User: The target is a SnoaL-like domain-containing protein.

Target sequence: MSNPLLPVEKQFYAYNQHDLTAFVANFSDSFIAYRMPSTTPSLVGKQQLTDFYRTQRFNIPVLRAELISRSVLGNKVFDLETIHGLSDEPIESMAVFEVNDGLITTAWFYFK

Starting binder: LEGLNLDEYILSPELREYIEEALRQAKKVFDFMEESAEKEIGEGTEEEKRESFQFIEDIKRDYVAYIKELAEAAQ

Modelled complex:
Amino acid sequence: MSNPLLPVEKQFYAYNQHDLTAFVANFSDSFIAYRMPSTTPSLVGKQQLTDFYRTQRFNIPVLRAELISRSVLGNKVFDLETIHGLSDEPIESMAVFEVNDGLITTAWFYFK
Amino acid sequence: LEGLNLDEYILSPELREYIEEALRQAKKVFDFMEESAEKEIGEGTEEEKRESFQFIEDIKRDYVAYIKELAEAAQ
């Protein structure tokens, strides 16, 4: 009886701790990310996930995500966030996470 | 959201407020996704854009079905 919120909550906390190992642990080996509307994956597998966050996110000491709203539908979790520290102005983003067997297997990212 | 009319159900005030708040939050999510997809038109093919909007519409339809099930369970 997996809770789709659990890996999503854990990755959010790890994100704000810049804890790469704890962050990646919430994702499946088969993880795929998309930057919508592209149908070409932006990240495939844990190695690409790890490399991206190490070099493009957790390398920024002031990086912080603020959760604006979280909605659940079935095995999908919808996180509307404001990301601070990535640019001079806060960035609004939406992440749709699909959870299977207690792990995030797919993410769709939307940016404004 | 198409096909959703809460007046068709007998809902406690507490459940009605819960559903209305959930719908308000879902609207923010769907509006964000649609605005994002429109601004990214130049980055995807026409097929990719059409599929992206269809993905959003499919989620909306599933969300309406979920809310209806919740309301029906309270009958």
């Amino acid at each position: 009886m997996s809770n789709p919120l659990l890996p999503v909550e854990k990755q959010f906390y790890a994100y704000n701790q810049h804890d790469l190992t704890a962050f990646v642990a919430n994702f499946s080996d088969s993880f795929i990310a998309y930057r919508m509307p592209s149908t070409t994956p932006s990240l495939v597998g844990k190695q690409q996930l790890t490399d991206f966050y190490r070099t493009q996110r957790f390398n920024i000491p002031v990086l912080r995500a603020e959760l604006i709203s979280r909605s659940v539908l079935g095995n999908k979790v919808f996180d509307l966030e404001t990301i601070h520290g990535l640019s001079d102005e806060p960035i609004e983003s939406m992440a749709v996470f699909e959870v299977n067997d207690g792990l995030i297997t797919t993410a769709w990212f939307y940016f404004k | 959201l198409e096909g959703l009319n809460l007046d068709e159900y007998i809902l406690s005030p507490e459940l009605r407020e819960y559903i209305e708040e959930a719908l308000r939050q879902a609207k923010k999510v769907f509006d964000f996704m649609e605005e994002s997809a429109e601004k990214e038109i130049g980055e995807g093919t026409e097929e990719e854009k059409r599929e992206s909007f269809q993905f959003i519409e499919d989620i909306k339809r599933d969300y309406v079905a979920y809310i209806k099930e919740l309301a029906e369970a309270a009958q």

All structures and outcomes here are computed predictions, untested by experiment.

The first round is Lys39Leu, at a binder lysine with no steady hold on the target. What happens?

Expert: Predicted affinity rises sharply, and this becomes the template. Leu39 rests against target Lys112, while binder Gln25 and Ala26 gain hydrogen bonds to target Ser69 and Ser71. Removing a positive charge beside Lys112 probably relieves repulsion.

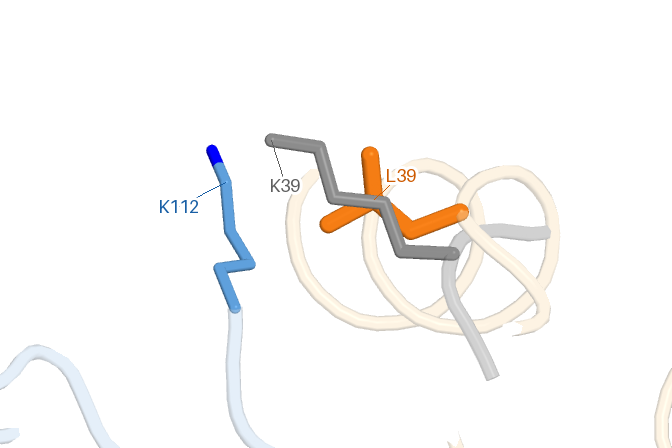
Lys39Leu beside target Lys112, with the old side chain gray, the new one orange and the target blue. These views use one predicted model apiece and draw its polar contacts as dashes; the discussion ignores those that don't recur across predictions.

User: What about Val29Met + Phe32Asn? Val29 touches target Phe78, and Phe32 lies against target Leu80, Glu92 through Met94, and Tyr110 through Lys112.

Expert: Predicted affinity falls steeply, and the binder cannot be placed reliably. A small polar asparagine probably cannot fill the ring's broad site, though the methionine may also contribute.

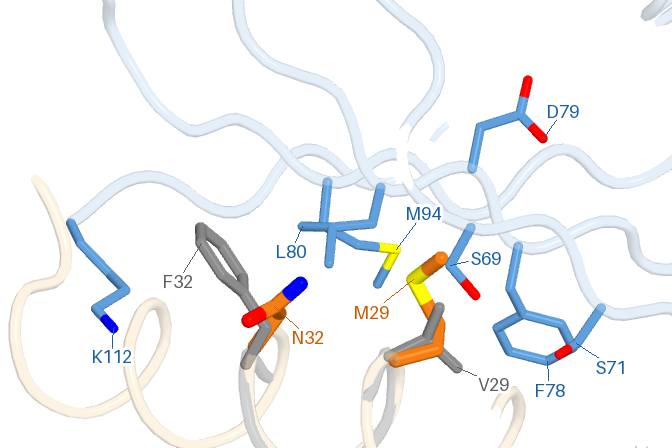
Val29Met + Phe32Asn laid onto the template's pose, near target Phe78, Leu80 and Met94.

User: And Glu48Leu? The glutamate touches target Ser38 and hydrogen-bonds to the side chain and backbone of target Thr39.

Expert: Predicted affinity falls. Leu48 only grazes target Pro37, and the bonds to target Ser69 and Ser71 disappear. Leucine's side chain cannot hydrogen-bond to the Thr39 loop, a likely cost.

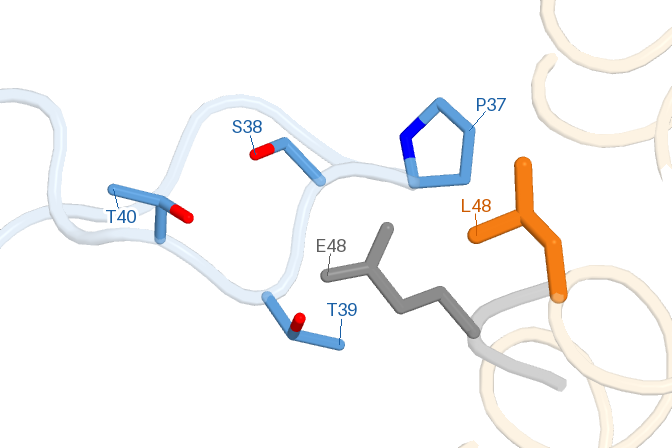
Glu48Leu beside target Pro37, Ser38 and Thr39.

User: How does Lys28His + Val29Phe fare? Lys28 meets target Ser69, and Val29 meets target Phe78.

Expert: There is a fall in predicted affinity. His28 brushes target Leu80, and Phe29 spreads across target Ser69 through Ser71, Phe78, Leu80 and Met94. Binder Gln25 and Ala26 lose their backbone hydrogen bonds, so the larger ring may nudge the first helix out of position.

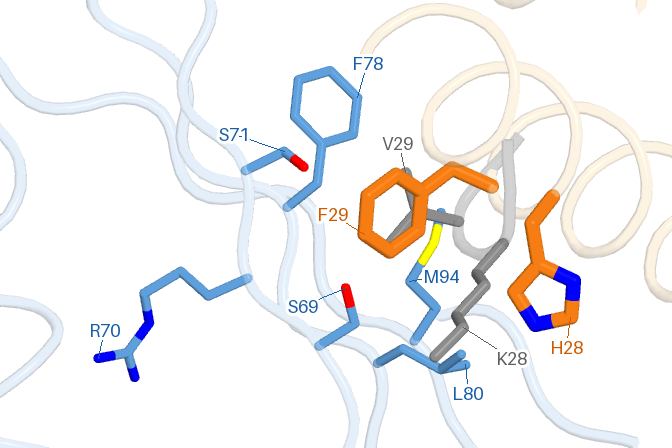
Lys28His + Val29Phe near target Ser69, Phe78, Leu80 and Met94.

User: Next is Phe55Trp + Asp62Leu, in the second helix. Phe55 sits against target Trp108, and Asp62 skims target Leu73.

Expert: Predicted affinity falls. Trp55 keeps that contact and adds target Met36 and Tyr110, while Leu62 still hardly reaches Leu73. The contacts do not explain the loss.

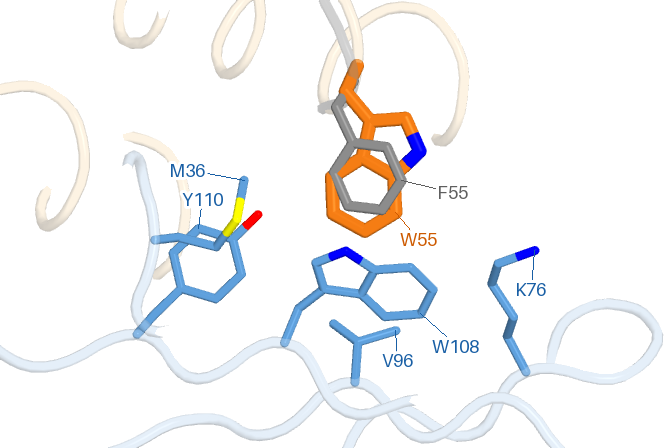
Phe55Trp among target Met36, Trp108 and Tyr110.

User: What of Lys28Asn + Phe32Tyr? Lys28 touches target Ser69, and Phe32 fills the site around target Met94 and Tyr110.

Expert: Predicted affinity falls a long way. Tyr32 hydrogen-bonds to the backbone of target Glu92 and Ser93, but Asn28 has no stable partner and the bonds to target Ser69 and Ser71 vanish. Accommodating the hydroxyl may shift the helix, or losing Lys28 may matter.

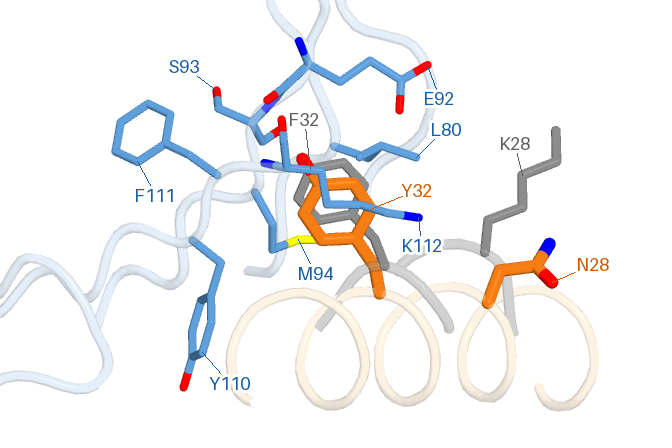
Lys28Asn + Phe32Tyr, with target Glu92, Ser93, Met94 and Tyr110.

User: And Ser36Gln + Asp62Ile? Ser36 touches target Tyr110 and hydrogen-bonds to the backbone of target Phe111, while Asp62 grazes target Leu73.

Expert: The fall in predicted affinity is large, and no dependable pose emerges. Glutamine may be too long for the serine's place against the target backbone, although Ile62 could share the blame.

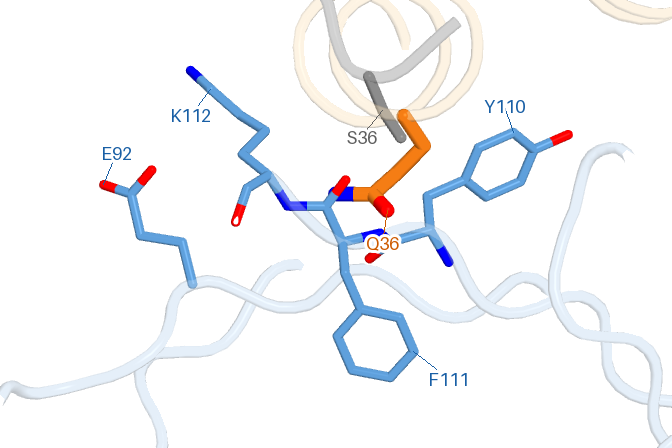
Ser36Gln laid onto the template's pose, near target Tyr110, Phe111 and Lys112.

User: How about Ala37Leu + Tyr63Leu? Ala37 has no lasting contact, and Tyr63 leans on target Leu73.

Expert: Predicted affinity rises, and both replacements enter the template. Leu37 reaches target Met36, Pro37 and Tyr110, while Leu63 keeps the Leu73 contact. Binder Ser52 also gains a hydrogen bond to the backbone of target Pro37. Filling a hydrophobic gap with Leu37 is a plausible cause, but neither replacement is tested alone.

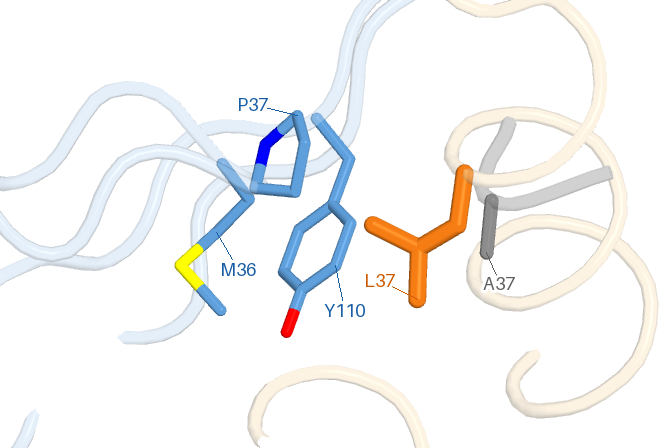
Ala37Leu among target Met36, Pro37 and Tyr110.

User: What does Asp58Asn do? The aspartate has no regular target partner.

Expert: Predicted affinity holds about level, so the template stays. Asn58 finds no partner either, suggesting that this charge matters little.

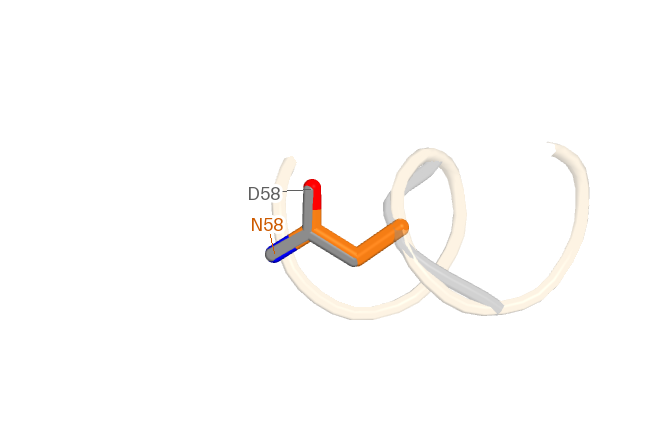
Asp58Asn, with no target residue close enough to draw.

User: And Glu48Ile, replacing the glutamate that touches target Ser38 and bonds to target Thr39?

Expert: Predicted affinity falls. Ile48 settles against target Pro37 but gives up the Thr39 hydrogen bonds. As with leucine, a nonpolar side chain seems a poor exchange for those polar contacts.

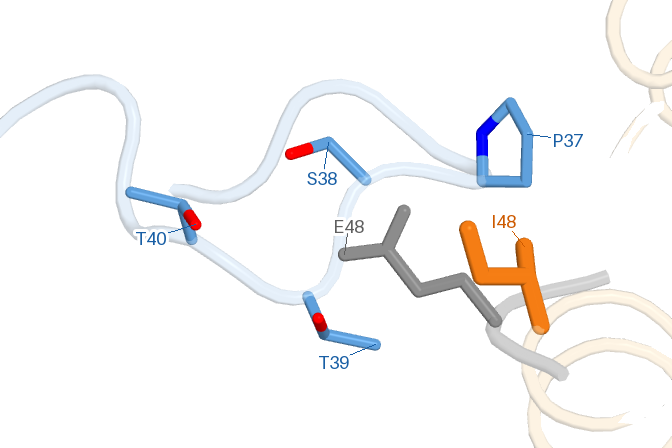
Glu48Ile beside target Pro37, Ser38 and Thr39.

User: Next is Asn5Glu, at a binder loop residue without steady target contact.

Expert: Predicted affinity is essentially unchanged, and the template keeps Asn5. Glu5 also stays off the interface, which probably explains the tolerance.

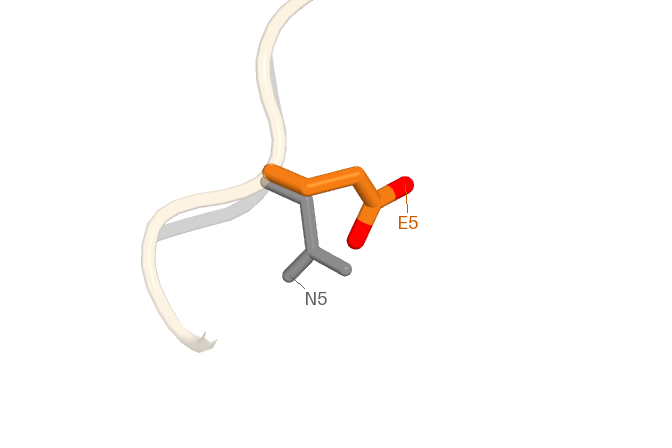
Asn5Glu, with no target residue within drawing range.

User: What about Phe32Trp + Glu48Trp? Phe32 occupies the site around target Met94 and Tyr110, and Glu48 bonds to target Thr39.

Expert: This pair makes predicted affinity fall. Trp32 keeps the site and hydrogen-bonds to target Glu92, but Trp48 merely brushes target Pro37, and binder Leu39 leaves target Lys112. Losing Glu48 could be reason enough, so the effect of Trp32 is uncertain.

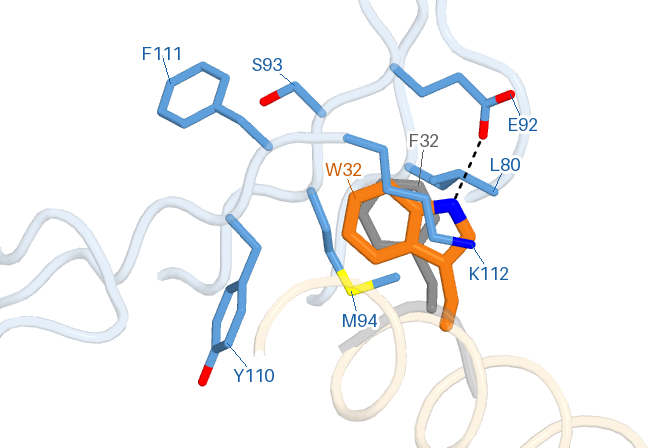
Phe32Trp among target Leu80, Glu92, Met94 and Tyr110.

User: And Met33Gln + Phe55Leu? Met33 touches target Tyr110, and Phe55 lies against target Lys76 and Trp108.

Expert: Predicted affinity falls sharply. Gln33 meets target Met94 and Tyr110, while Leu55 retains only Trp108. A polar amide in a hydrophobic patch and the loss of an aromatic ring may both cost something.

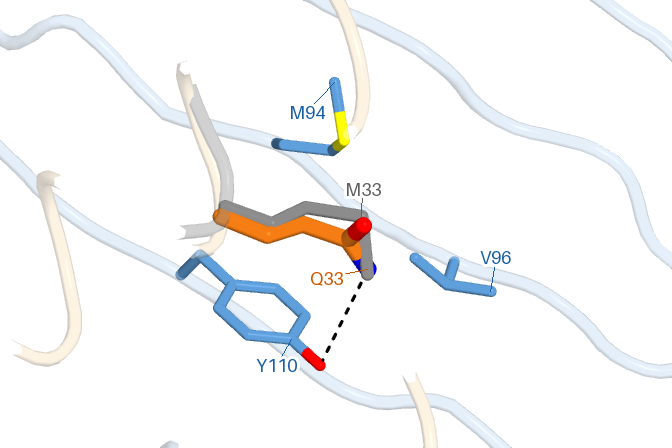
Met33Gln near target Met94, Val96 and Tyr110.

User: How does Ala26Phe + Gly44Met fare? Ala26 now has no steady contact, and Gly44, in the loop between the binder's helices, grazes target Pro37.

Expert: Predicted affinity rises, making this the template. Phe26 covers target Ser71, Val72, Leu73 and Phe78, and Met44 rests on Pro37. Either or both may help by burying more nonpolar surface, apparently outweighing binder Glu48's lost bond to the backbone of target Thr39.

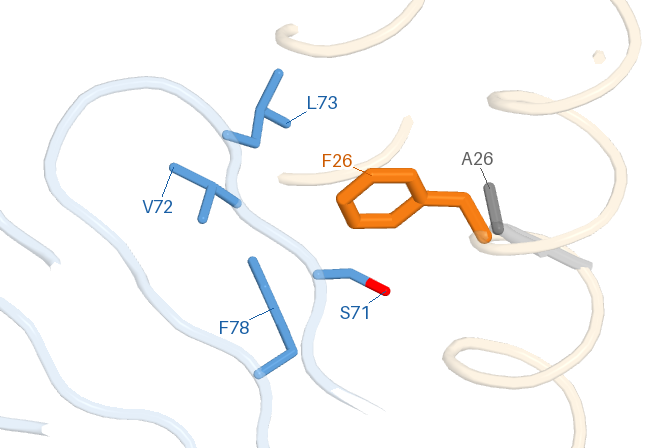
Ala26Phe against target Ser71, Val72, Leu73 and Phe78.

User: What of Leu4Phe + Leu39Glu? Leu4 has no stable contact, and Leu39 touches target Lys112.

Expert: Predicted affinity hardly moves, and the template stands. Phe4 remains unengaged, and Glu39 still touches Lys112. Since glutamate serves about as well as leucine, the first round's gain likely owes more to removing lysine than to adding a hydrophobic group.

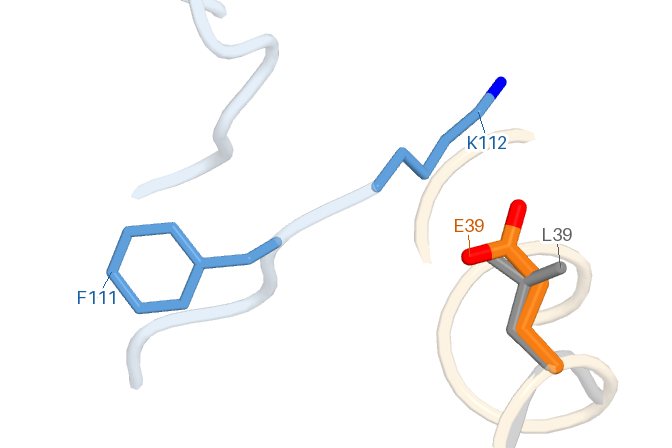
Leu39Glu beside target Phe111 and Lys112.

User: And Val29Ile + Glu51Arg? Val29 contacts target Phe78 and Met94, and Glu51 contacts target Thr39.

Expert: Predicted affinity stays about the same, so neither is kept. Both new residues retain the old partners. Isoleucine is probably similar enough to valine, and the Thr39 contact appears insensitive to charge at binder position 51.

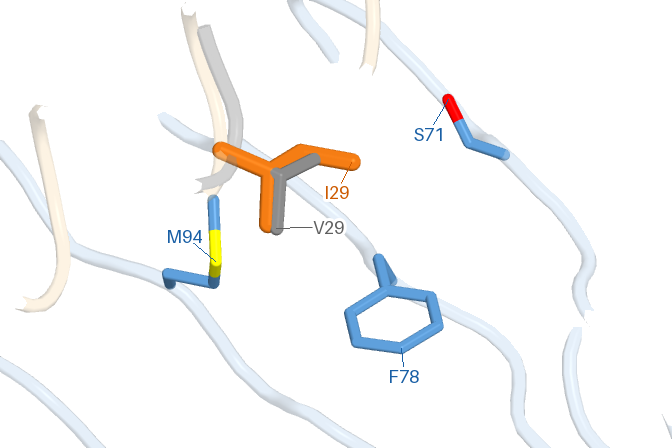
Val29Ile near target Ser71, Phe78 and Met94.

User: Which design is best overall, and what does this target want?

Expert: The best carries Ala26Phe + Ala37Leu + Lys39Leu + Gly44Met + Tyr63Leu, with a confidently modelled interface and predicted affinity far above the start.

Its sequence: LEGLNLDEYILSPELREYIEEALRQFKKVFDFMEESLELEIGEMTEEEKRESFQFIEDIKRDLVAYIKELAEAAQ

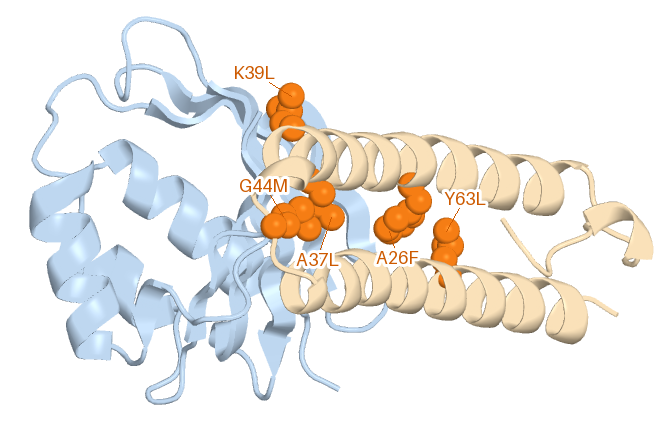
The final complex, with the target pale blue, the binder pale orange and side chains that differ from the start as orange spheres.

The predictions favor two helices presenting a hydrophobic face to the target's strands. On the first, Phe32 fills the site around target Leu80, Met94 and Tyr110, with Met33 beside it. Phe26 and a compact valine or isoleucine at 29 cover target Phe78, and the small Ser36 bonds to the target backbone. On the second, Phe55 meets target Trp108, Ile59 meets target Phe78, and Leu63 and Tyr66 meet target Leu73.

At the edges, the favored designs put Leu37 and Met44 against target Pro37, and leucine or glutamate rather than lysine at binder position 39. Glutamate beats the nonpolar residues tried at binder position 48, although in the final model it only lies against target Pro37 and Ser38.

The predictions disfavor variants with asparagine or tyrosine at binder position 32, phenylalanine or methionine at 29, glutamine at 33 or 36, and leucine or tryptophan at 55, though each warning comes from paired replacements. They tend to reward nonpolar side chains that fill unused space, rather than extra bulk where the fit is already close.